User: The target is tryptophan decarboxylase 2-like from Branchiostoma floridae.

Target sequence: MWLPLKMFGVGVFREALKEKLLLARYFHGKLKETGQFELPLEPELSVVLFRATAPPGVNINNFNQQLLDGLNSDGKIFMTPAVLSDQFYLRVCVLCFKAHIDHIDLCFSLIQDKRLYLWESLRSDA

Starting minibinder: VSSEEIEELFLDQVDKAYERLESFKSLSEEQKIDAIYSIAMQLENMIVDFRMQGLITKKELKELKKMIEEYIDIFMKELFN

Here is the predicted structure of the unmutated complex.
Amino acid sequence: MWLPLKMFGVGVFREALKEKLLLARYFHGKLKETGQFELPLEPELSVVLFRATAPPGVNINNFNQQLLDGLNSDGKIFMTPAVLSDQFYLRVCVLCFKAHIDHIDLCFSLIQDKRLYLWESLRSDA
Amino acid sequence: VSSEEIEELFLDQVDKAYERLESFKSLSEEQKIDAIYSIAMQLENMIVDFRMQGLITKKELKELKKMIEEYIDIFMKELFN
């Protein structure tokens, strides 16, 4: 078989990877802009690692465990944990998404809504 | 853990991924693409773990990311030949 079909296939896949990287950078940027998340990695991978800041007096690992569990149990998006040096992070692999900006915006919206719900539920009354 | 040990761990995972390619050849085109994405995800997660543990620098992360892209190109060519 001559290479043009295989070259077009590799070229299409390489462009799809670039698109997913750009979506990961977009998602990283949206999280960073809120000021509500810690992002320990530069936006150079299709994996986005983050954790939400917690209310005063709330353990940040427990807060983010609840955030992950809530998002996964809602069943609209799925994320995995990454526990590194006793720090709990949420891991989103954009390679697993349909590579489209609408899905990224939905993911961000769901994270923000769940974070706010948990924040208001767990904060101490002023 | 030395840089040589980190590179060996990474390349062992690449070798394991390469060995799996034969089992992927009978898959549909869509399933082959999904399998390649899964391999890319596994390798990226590994270098993320290295970076977060302080086992590699930011520069080394970029180099390993480039290697992942090169190996994925090879896997695509092998799987869709």

All structures and binding outcomes here are computed predictions, not measurements. How does a candidate with I36W and K62E fare?

Model: It ranks lower than the start, which remains the running best. Originally, binder Ile36 in helix 2 rests against target Phe13, and binder Lys62 in helix 3 forms a salt bridge with target Glu44. The candidate has no reliable placement, so crowding by tryptophan and repulsion between glutamates are only possible explanations.

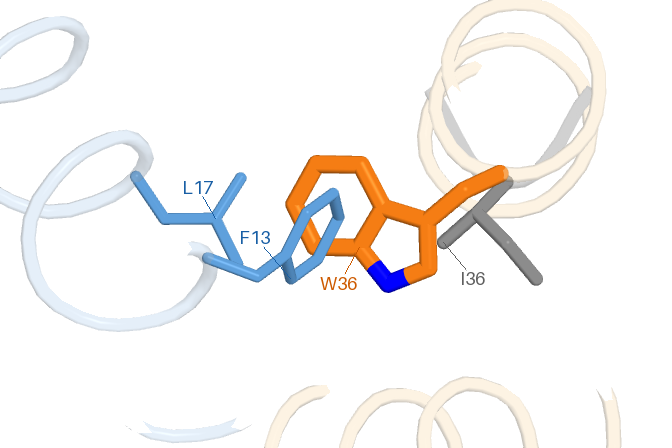
I36W is overlaid on the earlier pose near target Phe13 and Leu17, with the old side chain gray, the new one orange and target residues blue. The close-ups each come from a single predicted structure, whose polar contacts are dashed; only those that persist from model to model count as bonds in the text.

User: What about E44Y, K62Y and F80A?

Model: This is expected to be a weaker binder, and its pose is uncertain. The binder's own Glu44 had hydrogen-bonded to target Ser46, including its backbone, which tyrosine may be unable to reproduce. The binder also gives up Lys62's charge, while its Phe80 had no consistent contact to lose.

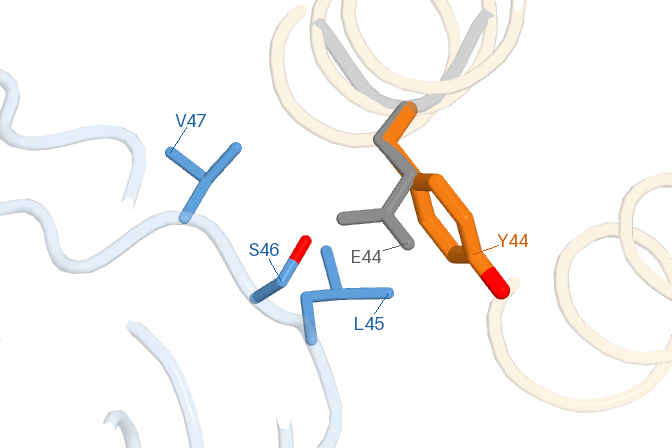
E44Y is overlaid on the earlier pose beside target Leu45, Ser46 and Val47.

User: And I36L with I72G?

Model: That candidate ranks far higher and becomes the running best. Both isoleucines lay against target Phe13. Leu36 keeps that contact, Gly72 only grazes the ring, and binder Ala40 now meets it. Binder Lys58 also reaches target Glu44. Removing bulk may let the helices settle differently around Phe13, though neither replacement can be credited alone.

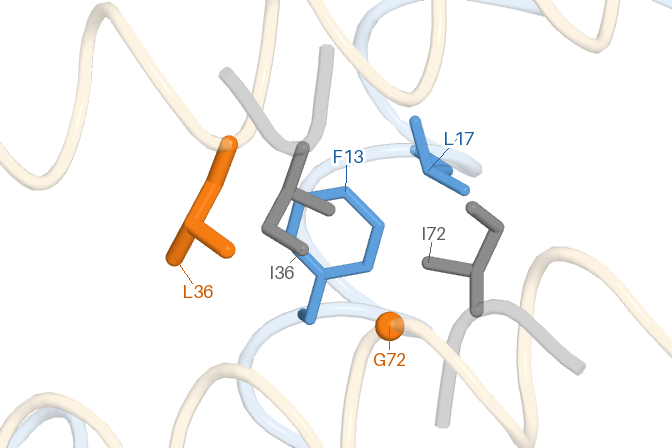
I36L and I72G are shown with target Phe13 and Leu17.

User: What happens with K58E and E69K?

Model: Predicted binding is far weaker. In the running best, these helix 3 residues form salt bridges, Lys58 with target Glu44 and Glu69 with target Arg14. No dependable pose emerges, but reversing both charges plausibly turns attraction into repulsion.

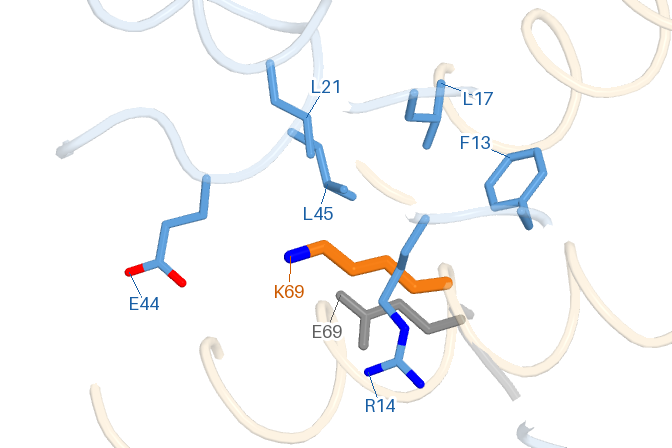
E69K appears with target residues including Phe13, Arg14 and Leu17.

User: How do Y37P and M41Y compare?

Model: They rank far lower. Binder Tyr37 touched target Phe13, Lys20 and Leu95, whereas proline keeps only Leu95. Binder Met41 touched target Cys93, Leu95 and Cys96, whereas tyrosine keeps only Cys93. Besides thinning this largely nonpolar contact, proline may distort helix 2, since it cannot donate a backbone hydrogen bond.

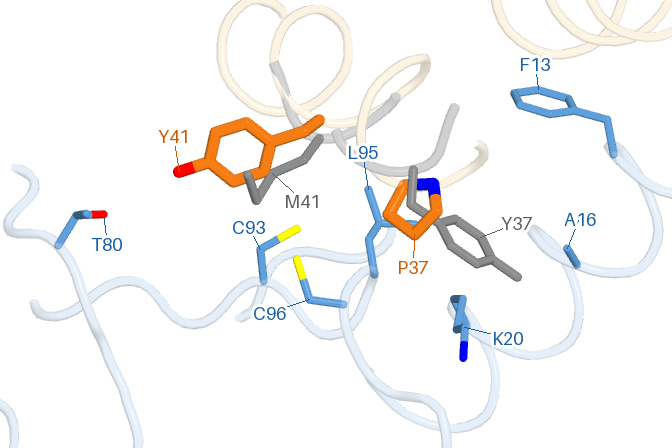
M41Y and Y37P appear with target residues including Phe13, Lys20, Cys93, Leu95 and Cys96.

User: Suppose the replacements are E29S, D49L and I68M.

Model: A far weaker binder is expected. Binder Asp49 formed a salt bridge with target Arg91, while leucine merely brushes that arginine and target Leu84. Binder position 29 still has no stable contact, and position 68 remains marginal. The missing charge pair is the likeliest cause, although it is not tested alone.

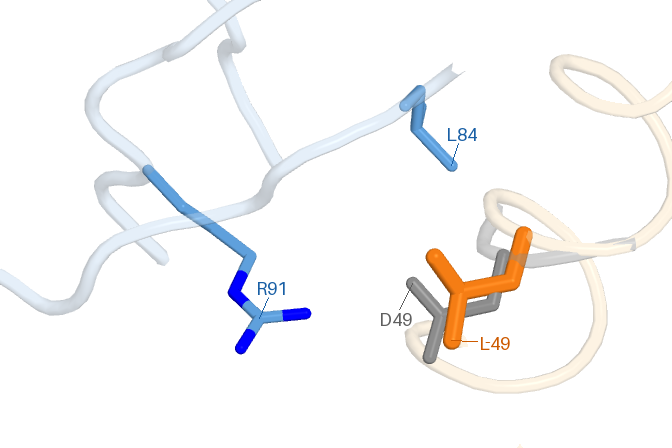
D49L is shown with target Leu84 and Arg91.

User: What do Q53Y, I68T and D73W do?

Model: The candidate ranks far lower and cannot be placed with confidence. Binder Asp73 had hydrogen-bonded to the backbone of target Phe13 and Arg14 and paired with Arg14's charge. Tryptophan has no carboxylate for either job, which may explain the drop. Changing binder Gln53, which lay against target Leu84, or the peripheral Ile68 could also contribute.

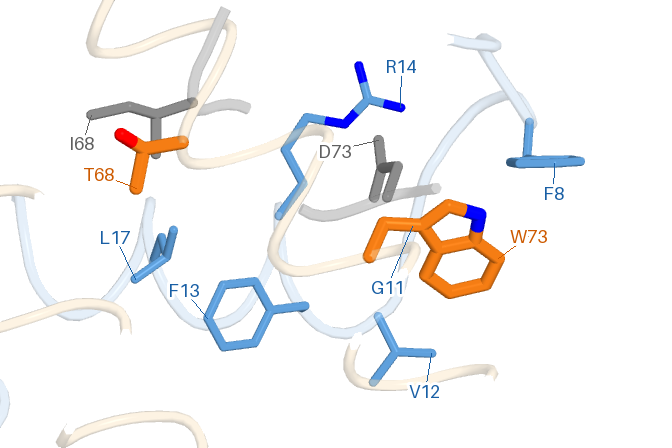
D73W and I68T appear with target residues including Gly11, Phe13, Arg14 and Leu17.

User: How about D49E, K58R and E70W?

Model: Binding is predicted to be far weaker. Binder Glu49 keeps aspartate's charge yet loses the bridge to target Arg91, suggesting that length matters here too. Binder Arg58 lies against target Glu42 instead of bridging to target Glu44. Binder Trp70 trades a faint contact with target Arg14 for one with target Leu5, apparently without compensating.

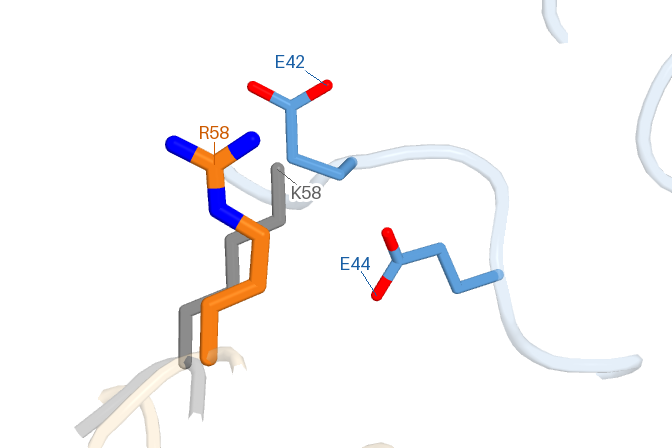
K58R is shown with target Glu42 and Glu44.

User: Where does a candidate with Y37I and F80I land?

Model: It ranks lower than the running best. Binder Ile37 retains target Phe13 and Lys20 and adds Ala16 and Leu17, but lets go of Leu95. Binder position 80 still makes no lasting contact. Farther away, binder Lys58 loses its bridge to target Glu44, so the cost may involve a broader shift as well as the missing aromatic ring.

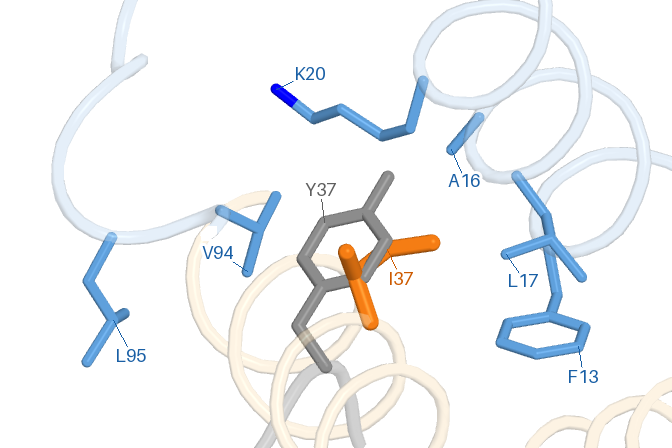
Y37I appears with target residues including Phe13, Ala16, Leu17, Lys20 and Leu95.

User: And L61M, E69Q and G72N?

Model: These are expected to make a weaker binder. Like the leucine before it, binder Met61 touches target Glu44 and Leu45, but neutral Gln69 loses the bridge to target Arg14. Binder Asn72 now meets target Leu17, while binder Ala40 leaves target Phe13. Either the lost charge or the added bulk at position 72 could be responsible.

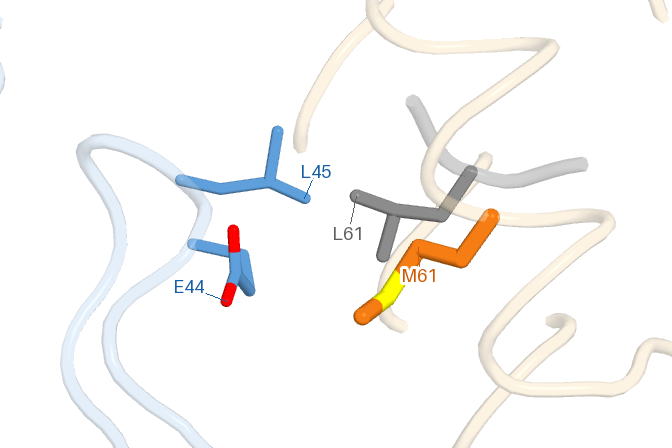
L61M is shown with target Glu44 and Leu45.

User: What comes of E44Q with I47R?

Model: That pair ranks far lower, with no trustworthy pose. Binder Glu44 and Ile47 both sat against target Leu45, with the glutamate also bonding to target Ser46. Glutamine may accept those hydrogen bonds less well, and arginine brings a long, charged side chain to a nonpolar contact.

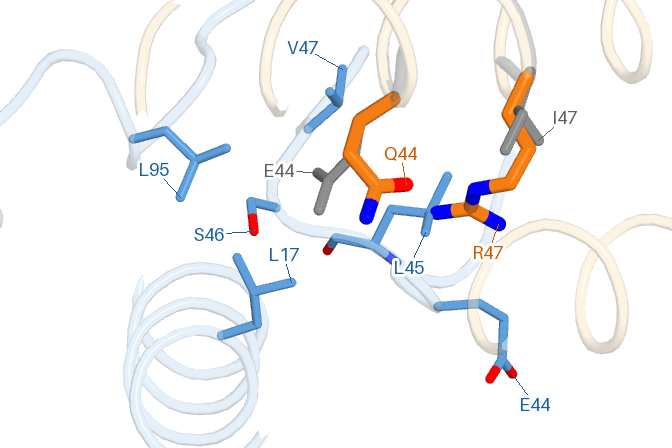
E44Q and I47R are overlaid on the earlier pose near target residues including Leu45, Ser46 and Val47.

User: What is predicted for L36E and K58N?

Model: The prediction is a far weaker binder, whose placement is unresolved. Judging from the old contacts, binder Glu36 would put a charge where leucine covered target Phe13, and the shorter, neutral Asn58 could not keep lysine's salt bridge to target Glu44.

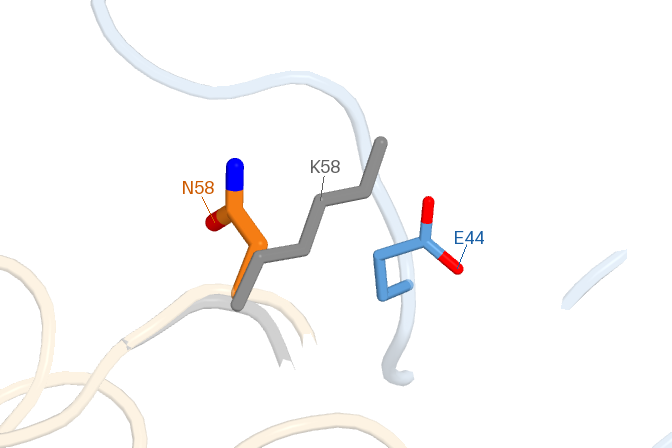
K58N is overlaid on the earlier pose beside target Glu44.

User: How does E44V with K62H fare?

Model: It ranks far lower and has no convincing pose. Valine's side chain cannot make binder Glu44's hydrogen bonds to target Ser46, whereas binder Lys62 only skimmed target Glu44. Candidates with tyrosine, glutamine and valine at binder position 44 all lose ground, which points to the carboxylate, though each carries other replacements.

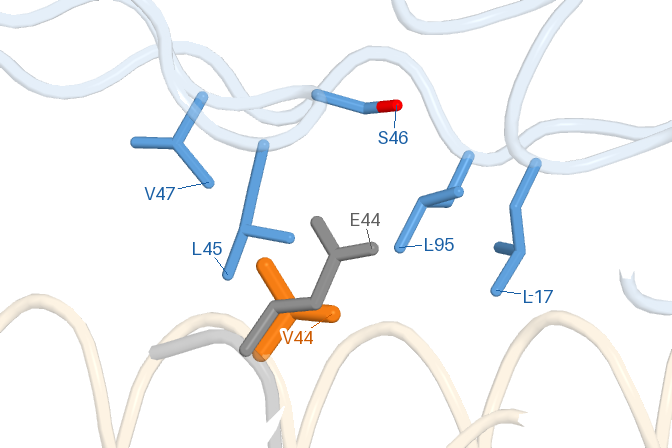
E44V appears with target residues including Leu45, Ser46 and Val47.

User: What about A40L, N45Q and K77L?

Model: Expected binding is far weaker. Binder Ala40 sat against target Phe13 and binder Asn45 against target Arg91, while binder Lys77 hardly reached target Phe8. Larger side chains at the two helix 2 positions may crowd the interface, but the candidate's pose is too uncertain to show a cause.

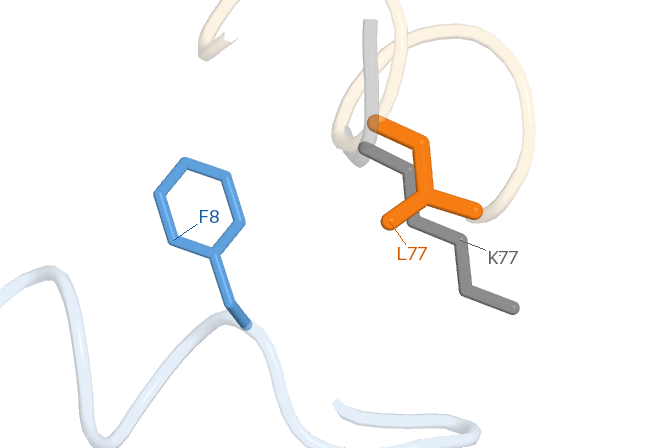
K77L is overlaid on the earlier pose near target Phe8.

User: And K62R, E70D and M76Y?

Model: This candidate ranks higher and takes over as the running best. Two marginal contacts on helix 3 become salt bridges, Arg62 with target Glu44 and Asp70 with target Arg14. Binder Tyr76 covers target Val12 and Phe13 as methionine did, while binder Lys58 no longer rests against target Glu44. With the charges unchanged, better pairing geometry may explain the gain, although the tyrosine could contribute.

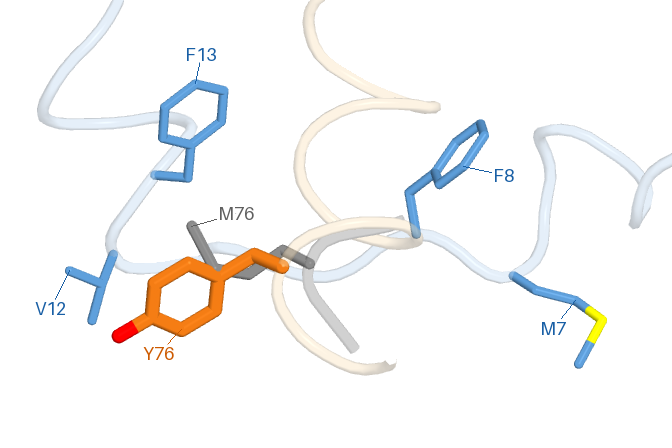
M76Y is shown with target Met7, Phe8, Val12 and Phe13.

User: What happens with M41A and D73E?

Model: A stronger binder is expected, and both replacements are kept. Binder Ala41 touches target Leu95 instead of Cys93 and Cys96. Binder Glu73 gives up aspartate's salt bridge to target Arg14, but meets target Gly11 and extends its backbone hydrogen bonding from Arg14 to Val12 and Phe13 as well. The longer side chain may better reach the free backbone NH groups at the start of that target helix, though its effect is not separated from alanine's.

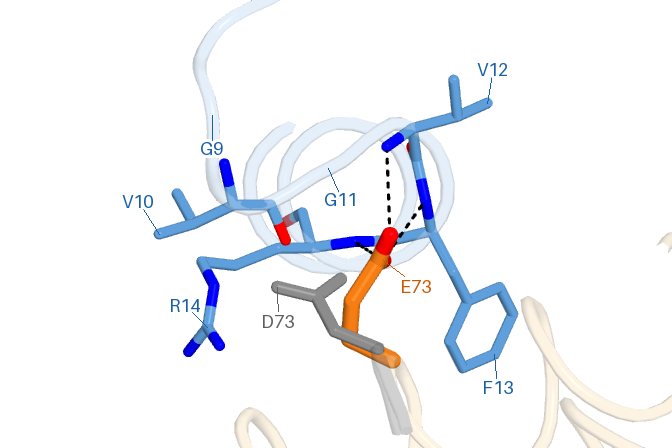
D73E appears with target residues including Gly11, Val12, Phe13 and Arg14.

User: Which design is best overall?

Model: The one carrying I36L, M41A, K62R, E70D, I72G, D73E and M76Y. It ranks far higher than the start, and its interface is predicted with confidence.

Final sequence: VSSEEIEELFLDQVDKAYERLESFKSLSEEQKIDALYSIAAQLENMIVDFRMQGLITKKELRELKKMIEDYGEIFYKELFN

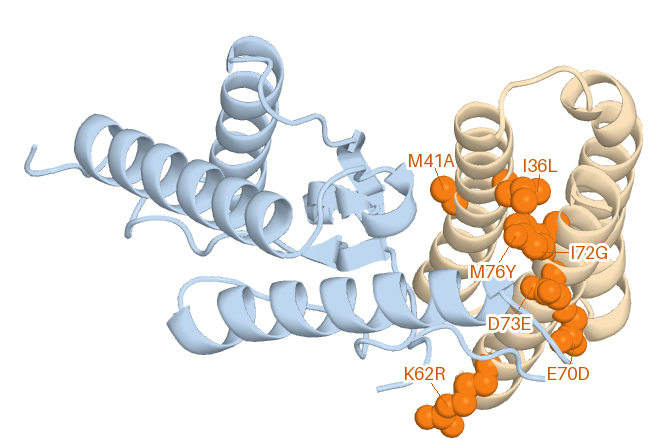
The final complex shows the target in pale blue and the binder in pale orange, with side chains that differ from the start as orange spheres.

User: What does this target want from a binder?

Model: The predictions favor surrounding target Phe13 with nonpolar and aromatic side chains, here binder Leu36, Tyr37 and Tyr76, while keeping binder positions 40, 41 and 72 small. Binder Ile47 and Leu61 cover target Leu45. Binder Val48 and Met52, which are never varied, cover the patch around target Leu41 and Leu49.

They also favor well-placed charges. Binder glutamates at 44 and 73 accept hydrogen bonds from the target backbone, aspartates at 49 and 70 pair with target Arg91 and Arg14, and arginine at 62 pairs with target Glu44. Binder Glu30 and Asp34 add bridges to target Lys98.

Since the replacements come in groups, what to avoid in the binder is an inference. The predictions disfavor reversing paired charges, removing the carboxylate at 44 or 73, and replacing Asp49 even with glutamate. They also count against tryptophan or glutamate at 36, proline or isoleucine at 37, and added bulk at 40 or 41.